Engineer: The target is a bacterial short chain dehydrogenase: MGKLTGKTALITGALQGIGEGIARTFARHGANLILLDISPEIEKLADELCGRGHRCTAVVADVRDPASVAAAIKRAKEKEGRIDILVNNAGVCRLGSFLDMSDDDRDFHIDINIKGVWNVTKAVLPEMIARKDGRIVMMSSVTGDMVADPGETAYALTKAAIVGLTKSLAVEYAQSGIRVNAICPGYVRTPMAESIAASRTRKIQSRC

The starting nanobody, numbered sequentially along its chain, is: EVQLVESGGGLVQAGGSLRLSCVASGIISSSSTMAWYRQPPGNERDWVATIYKKSTRYADSVKGRFTVSRDNAKNTLYLQMNSLEPEDTATYYCWDIAEAIWGQGTLVTVSS

Structure prediction before any mutation:
Amino acid sequence: MGKLTGKTALITGALQGIGEGIARTFARHGANLILLDISPEIEKLADELCGRGHRCTAVVADVRDPASVAAAIKRAKEKEGRIDILVNNAGVCRLGSFLDMSDDDRDFHIDINIKGVWNVTKAVLPEMIARKDGRIVMMSSVTGDMVADPGETAYALTKAAIVGLTKSLAVEYAQSGIRVNAICPGYVRTPMAESIAASRTRKIQSRC
Amino acid sequence: EVQLVESGGGLVQAGGSLRLSCVASGIISSSSTMAWYRQPPGNERDWVATIYKKSTRYADSVKGRFTVSRDNAKNTLYLQMNSLEPEDTATYYCWDIAEAIWGQGTLVTVSS
Repeated sequence: MGKLTGKTALITGALQGIGEGIARTFARHGANLILLDISPEIEKLADELCGRGHRCTAVVADVRDPASVAAAIKRAKEKEGRIDILVNNAGVCRLGSFLDMSDDDRDFHIDINIKGVWNVTKAVLPEMIARKDGRIVMMSSVTGDMVADPGETAYALTKAAIVGLTKSLAVEYAQSGIRVNAICPGYVRTPMAESIAASRTRKIQSRC
Repeated sequence: EVQLVESGGGLVQAGGSLRLSCVASGIISSSSTMAWYRQPPGNERDWVATIYKKSTRYADSVKGRFTVSRDNAKNTLYLQMNSLEPEDTATYYCWDIAEAIWGQGTLVTVSS
């Protein structure tokens, strides 16, 4: 019996990278999955996980677009019934010095990493409040909170903003049975990986 | 319900240009996310470009050659394709993410 048996988790940005890893891990722990991505290829990942015996539904949405999010969540709830866990993982990191980054690339970070999280959370939270039960996980980064690297200013700004959102929602809805937490995956290490992590090559790969 | 109709496809020699259009039969909000996808013969659909408000994104294979745009007054999405290569041969589809609908596609064939 897995730790998440009987729970349904919505994971945004689930097609690849950290989101895919979370999806596979949650499936191994018995969760039913709603996988959200802007790419319709998310349907192939859902089919693969279903073929392995997991319960998994794919939905296509652009997190920047509230209508897209609302439609996707409505379709997902028709199939899965409820959402117990939300993992806000969809995000982008485009490198660029502060002075060279265009307003469009800046806004791309804000629209996805901040407004996208807002849109999905606002679509999911009312039903969790009505049940007085829900967990929201925000994927953040140590870069925006504890450390900084050159060329990541827009990314770091948005990830620091998510910490503030996490704290505010946690306080506001604690008495509604909602738990809101941020996870910073940038320095999740084993002892061997930490020795190797002094290498800039691994650090660069993990950021984008 | 929104229906999408693509047009502007055809046969073109390598290095040439085409402009694809996608006309929506209903109201498409200027904040609705729309995209172009393509399906090469015998392959799956590949993402080409996405537009949300003024924000555009492109697949690496088409950056600098293709431009997506929209005309909200005409309810139309465009794809300007320049410097076409034989590898761009595909059926091109427009996609409205919020309505979860595809057009029927328009064939682009690029000959060497």

Analyst: All structures and effects on binding here are computed predictions, not measurements.

Engineer: Does the T33K variant, changed in CDR1, show enhanced affinity over the starting design?

Analyst: The start has no reliable pose, so its Thr33 has no contacts to assign. And no, predicted affinity is diminished. The variant cannot be placed either, leaving the cause unclear. The start remains our template, the design we build on.

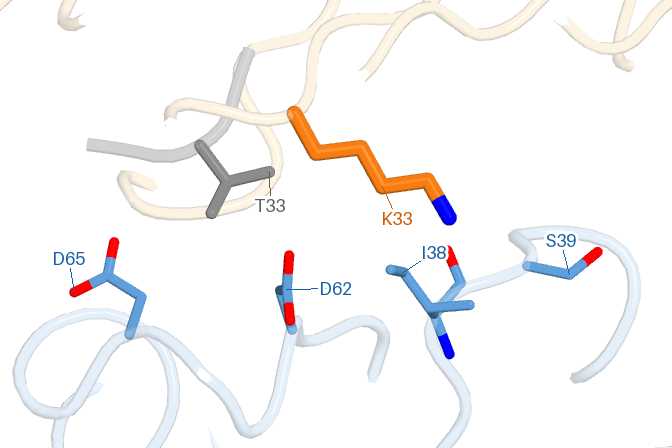
T33K near target Ile38, Ser39, Asp62 and Asp65, with the old side chain gray, the new one orange and target residues blue. These views use one predicted model apiece and draw its polar contacts as dashes; the text counts only contacts that most of the models share.

Engineer: The binder's Arg57, in CDR2, likewise has no known partners. Is R57E bad news for binding?

Analyst: No, good news: predicted binding rises sharply, and this becomes the template. A defined pose emerges, with the new glutamate forming a salt bridge to target Arg64 and resting against target Phe108. Replacing a positive charge with a negative one probably suits this arginine-bearing patch.

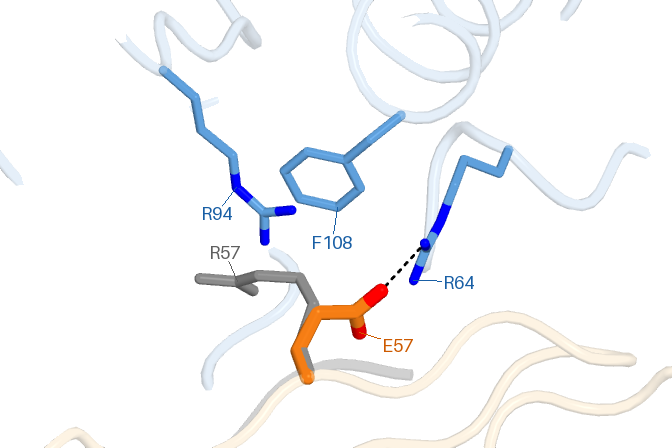
R57E with target Arg64, Arg94 and Phe108.

Engineer: Ala100 in CDR3 only grazes target Arg75. Does A100P retain, exceed or fall short of the template's binding?

Analyst: It far exceeds it in the prediction, and is carried forward. The proline makes no consistent contact, but binder Trp95 gains target Pro40, while binder Ile97 trades target Ile38 for Asp62. Proline restricts the backbone, so it may hold the loop in a favorable shape.

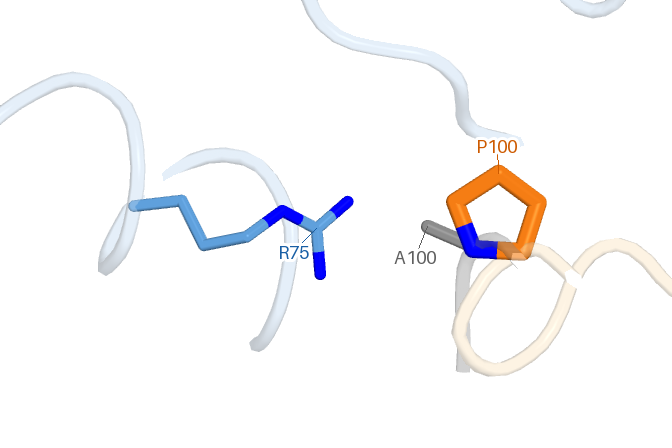
A100P with target Arg75.

Engineer: Binder Tyr52 lies against target Arg64 and Asp65, binder Thr56 has a backbone hydrogen bond to target Arg94, and binder Ile97 covers target Val60, Ala61 and Asp62. Would Y52P+T56W+I97T be a gain or a loss?

Analyst: A large predicted loss, with no dependable pose left. Three interface residues change together, so none can be blamed alone.

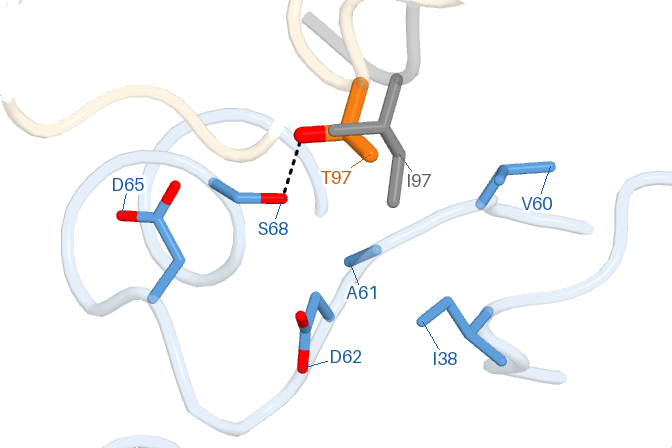
I97T with target Val60, Ala61, Asp62 and their neighbors.

Engineer: Y52R replaces the ring beside target Arg64 and Asp65 with a positive side chain. Would swapping to this variant improve our hit?

Analyst: No, a major setback is predicted, and the binder has no clear placement. Arginine could in principle pair with the target's aspartate, but losing the ring probably matters more.

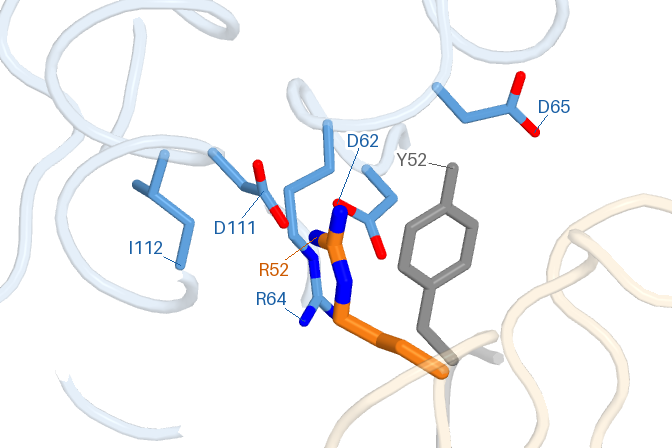
Y52R laid onto the template's pose, with target Asp62, Arg64 and Asp65.

Engineer: In the template, Thr56 bonds to target Arg94, Glu57 now just leans on target Phe108, and Trp95 meets target Pro40 and Val60. Characterise the outcome of T56G+E57I+W95V.

Analyst: Severely impaired binding, as modelled, and the pose shifts. The glycine only brushes the target, the isoleucine sits against target Arg64 and Phe108, and the valine has no stable partner. Binder Ile97 leaves target Val60 and Ala61, binder Thr33 moves its hydrogen bond from target Asp62 to Asp65, and framework Trp47 picks up target Ile38 and Pro40. These new contacts apparently cannot replace the old ones, though no single mutation is isolated.

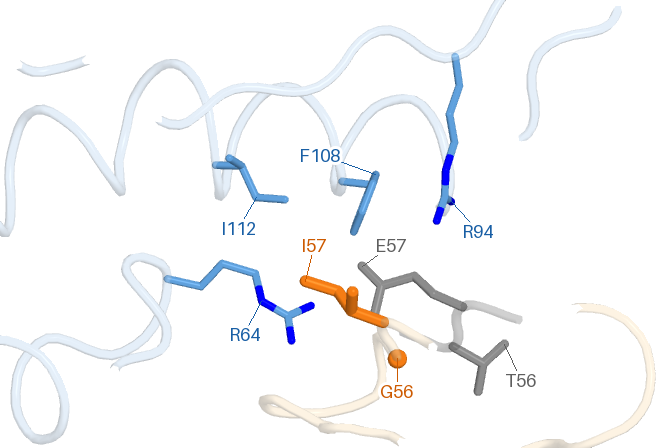
E57I and T56G with target Arg64, Arg94, Phe108 and Ile112.

Engineer: Y52F+T56I+I97V alters the residues facing target Arg64 and Asp65, Arg94, and Val60 through Asp62, respectively. Is affinity enhanced over the template?

Analyst: No, it is predicted to be diminished. Phenylalanine keeps both of the tyrosine's partners, but the bond to target Arg94 disappears and the shorter valine misses target Asp62. Either loss could contribute.

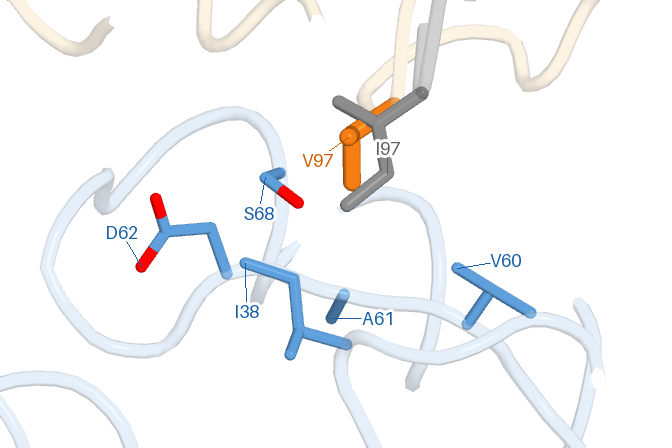
I97V with target Ile38, Val60, Ala61 and Asp62.

Engineer: Binder Trp95 rests on target Pro40 and Val60. Is W95Y bad news?

Analyst: Yes, predicted binding suffers badly. Tyrosine keeps both partners, but binder Ile97 slips from target Asp62 to Ile38, and binder Ala98 meets target Ser68. The smaller ring may seat CDR3 less well.

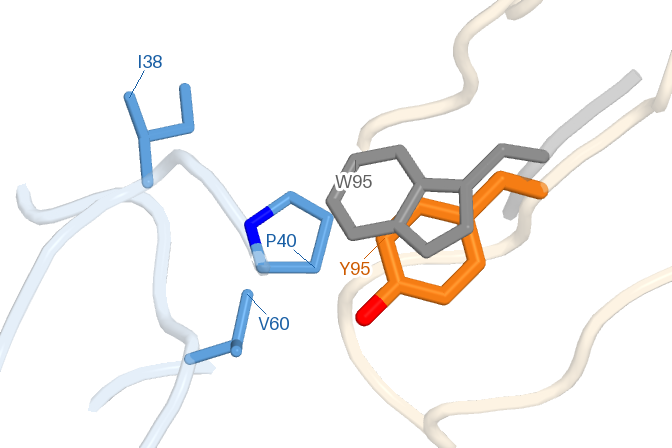
W95Y with target Ile38, Pro40 and Val60.

Engineer: Y52S keeps a hydroxyl but removes the ring that meets target Arg64 and Asp65. Does it retain, exceed or fall short of the template's binding?

Analyst: It is predicted to fall far short, without a settled pose. Serine is probably too small to supply the ring's packing surface.

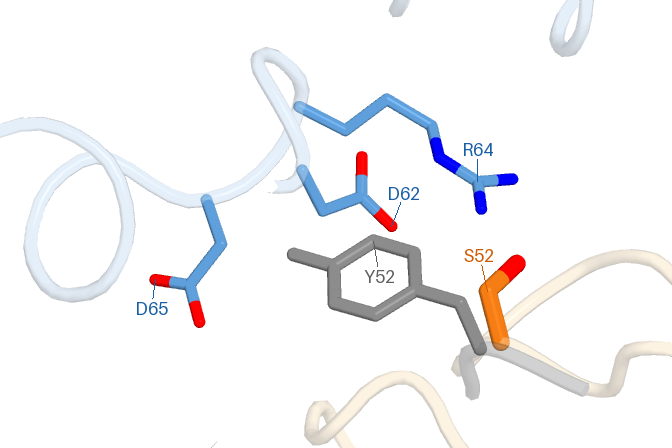
Y52S overlaid on the template's pose, with target Asp62, Arg64 and Asp65.

Engineer: Would Y52E, putting an acid in that same spot by target Arg64 and Asp65, be a gain or a loss?

Analyst: A heavy loss in computed binding, again with no trustworthy pose. Neither charge substitutes for tyrosine, which suggests that this spot depends on a flat ring.

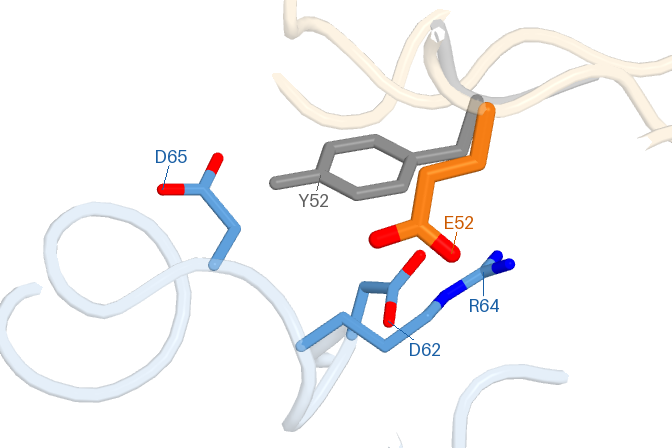
Y52E placed on the template's pose, with target Asp62, Arg64 and Asp65.

Engineer: Y52W+W95Y+A98Q changes that ring, the one on target Pro40 and Val60, and an alanine skimming target Arg75. Would adopting it improve our hit?

Analyst: No, it is a large predicted setback. The tryptophan adds target Asp111, the glutamine reaches target Ala67, and binder Glu57 pairs with target Arg94. However, the new tyrosine lacks target Val60, and binder Ile97 again exchanges target Asp62 for Ile38. W95Y is costly by itself and may account for much of this.

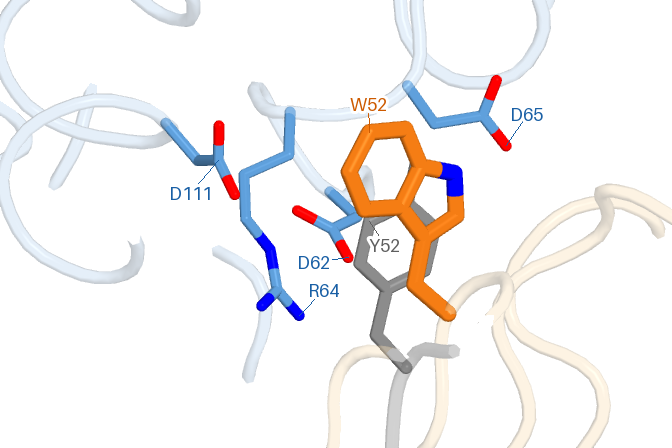
Y52W with target Asp62, Arg64, Asp65 and Asp111.

Engineer: Characterise W95M, which replaces the ring on target Pro40 and Val60 with a flexible, nonpolar chain.

Analyst: Predicted binding is greatly impaired, and the pose becomes uncertain. Taken with W95Y, this suggests that the site needs tryptophan's broad, rigid face.

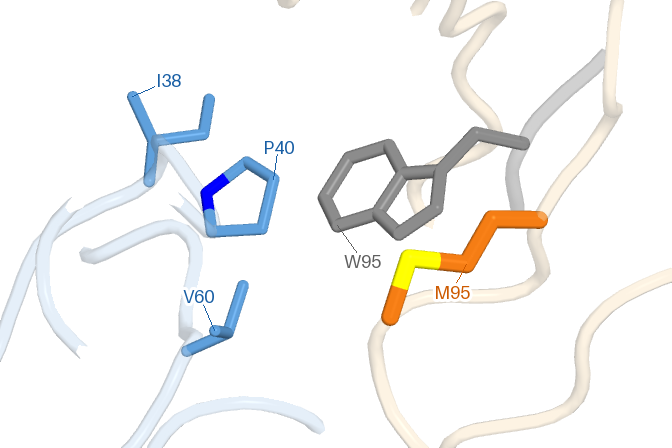
W95M with target Ile38, Pro40 and Val60.

Engineer: Y52G removes the side chain lying against target Arg64 and Asp65. Does it show enhanced affinity?

Analyst: No, expected affinity is greatly diminished, and no convincing pose remains. As with the other nonaromatic replacements, lost ring packing is the likely cause.

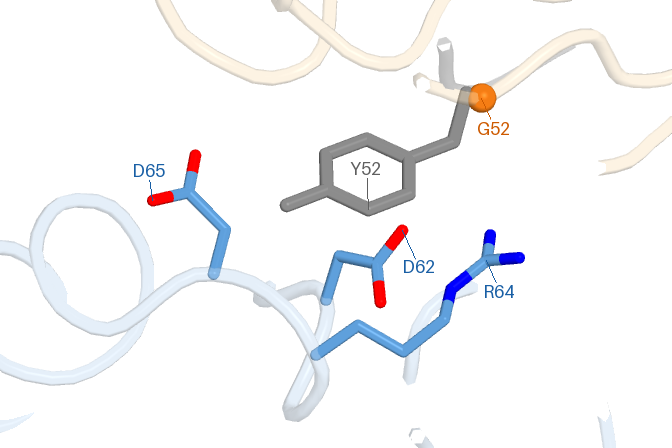
Y52G laid onto the template's pose, with target Asp62, Arg64 and Asp65.

Engineer: Binder Met34 and Lys54 have no regular target partners, while binder Glu57 touches target Phe108. Is M34R+K54T+E57D bad news?

Analyst: No, good news: modelled binding rises, and all three mutations join the template. The aspartate keeps target Phe108 and forms a salt bridge with target Arg94, while the other two still make no lasting contact. The shorter acid may position its charge better, but indirect help from the other mutations cannot be excluded.

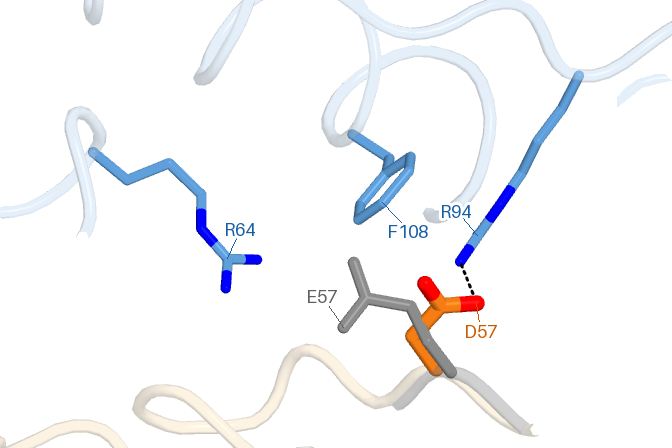
E57D with target Arg64, Arg94 and Phe108.

Engineer: Binder Ile97 spans target Val60, Ala61 and Asp62. Does I97S retain, exceed or fall short of the new template's binding?

Analyst: It falls far short in the prediction and cannot be placed reliably. A small polar residue probably leaves this largely nonpolar patch uncovered.

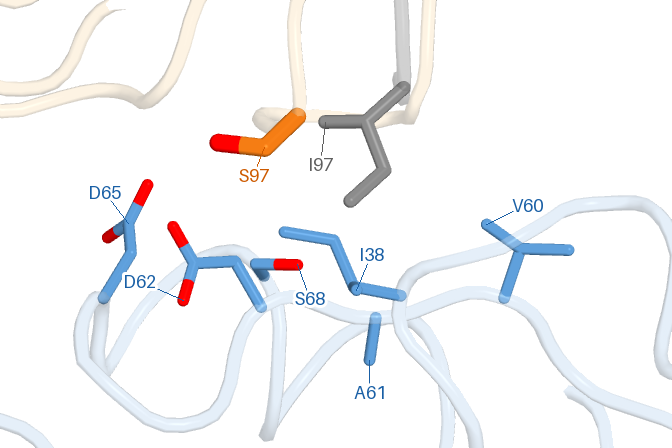
I97S with target Val60, Ala61, Asp62 and their neighbors.

Engineer: Binder Pro100 makes no sustained contact with the target. Would P100Y be a gain or a loss?

Analyst: A large predicted loss, despite added contacts. The tyrosine hydrogen-bonds to target Glu43 and touches target Val60, binder Tyr52 bonds to the backbone of target Arg64, and binder Ala98 meets target Ser68. Yet binder Ile97 slides from target Asp62 back to Ile38, consistent with proline acting through loop shape.

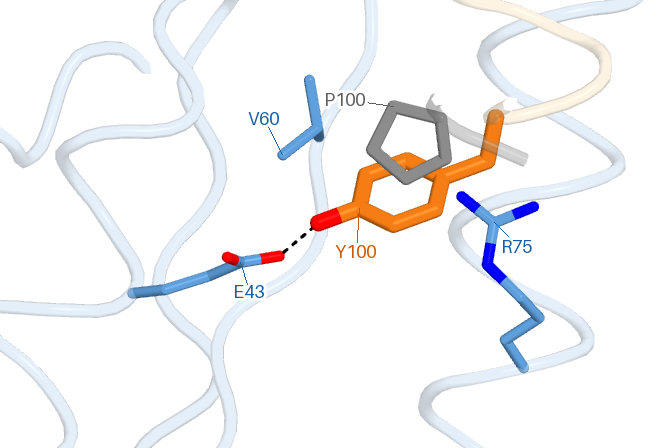
P100Y with target Glu43, Val60 and Arg75.

Engineer: I97F enlarges the residue covering target Val60, Ala61 and Asp62. Would that swap improve our hit?

Analyst: No, a major setback is expected. Phenylalanine keeps target Ala61 and Asp62 but exchanges Val60 for Ile38. Binder Thr33 gains hydrogen bonds and packing with target Asp65, while binder Thr56 loses target Arg94 and binder Trp95 loses target Pro40. The extra bulk seems to disturb the wider fit.

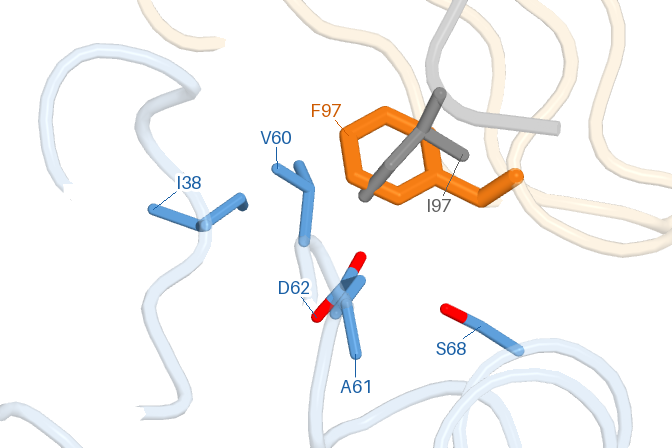
I97F with target Ile38, Val60, Ala61 and Asp62.

Engineer: Which design is best overall?

Analyst: The one carrying M34R+K54T+R57D+A100P relative to the start. It has far better predicted binding and a confidently modelled interface: EVQLVESGGGLVQAGGSLRLSCVASGIISSSSTRAWYRQPPGNERDWVATIYKTSTDYADSVKGRFTVSRDNAKNTLYLQMNSLEPEDTATYYCWDIAEPIWGQGTLVTVSS

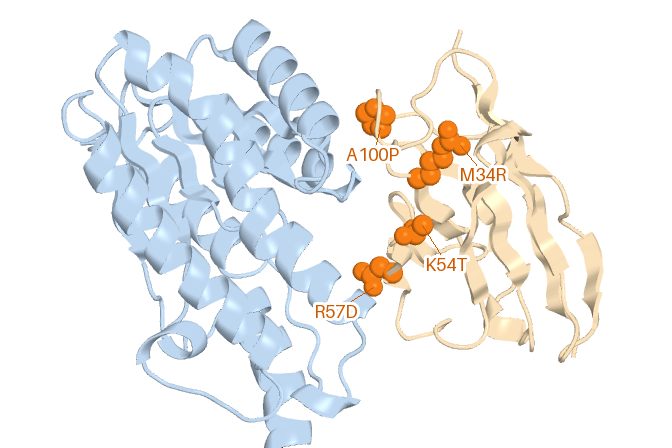
The final complex, with the target pale blue, the binder pale orange and side chains that differ from the start as orange spheres.

Engineer: What does this target want from a binder?

Analyst: In CDR2, the predictions favor tyrosine at 52 against target Arg64 and Asp65, and an acid at 57 by target Phe108, with aspartate reaching target Arg94 in the best design. In CDR3, they favor tryptophan at 95 on target Pro40 and Val60, isoleucine at 97 across target Val60 through Asp62, and proline at 100, probably to shape the loop.

Around these, binder Thr33, Ser55 and the Thr56 backbone hydrogen-bond to target Asp62, Arg64 and Arg94, respectively. Framework Tyr37 and Trp102 also press on target Pro40, and framework Glu44 pairs with target Lys44.

On the binder, the predictions argue against lysine at 33, arginine at 57, losing the ring at 52, shrinking 95, a small polar or bulky aromatic residue at 97, and giving up the proline at 100 for extra contacts.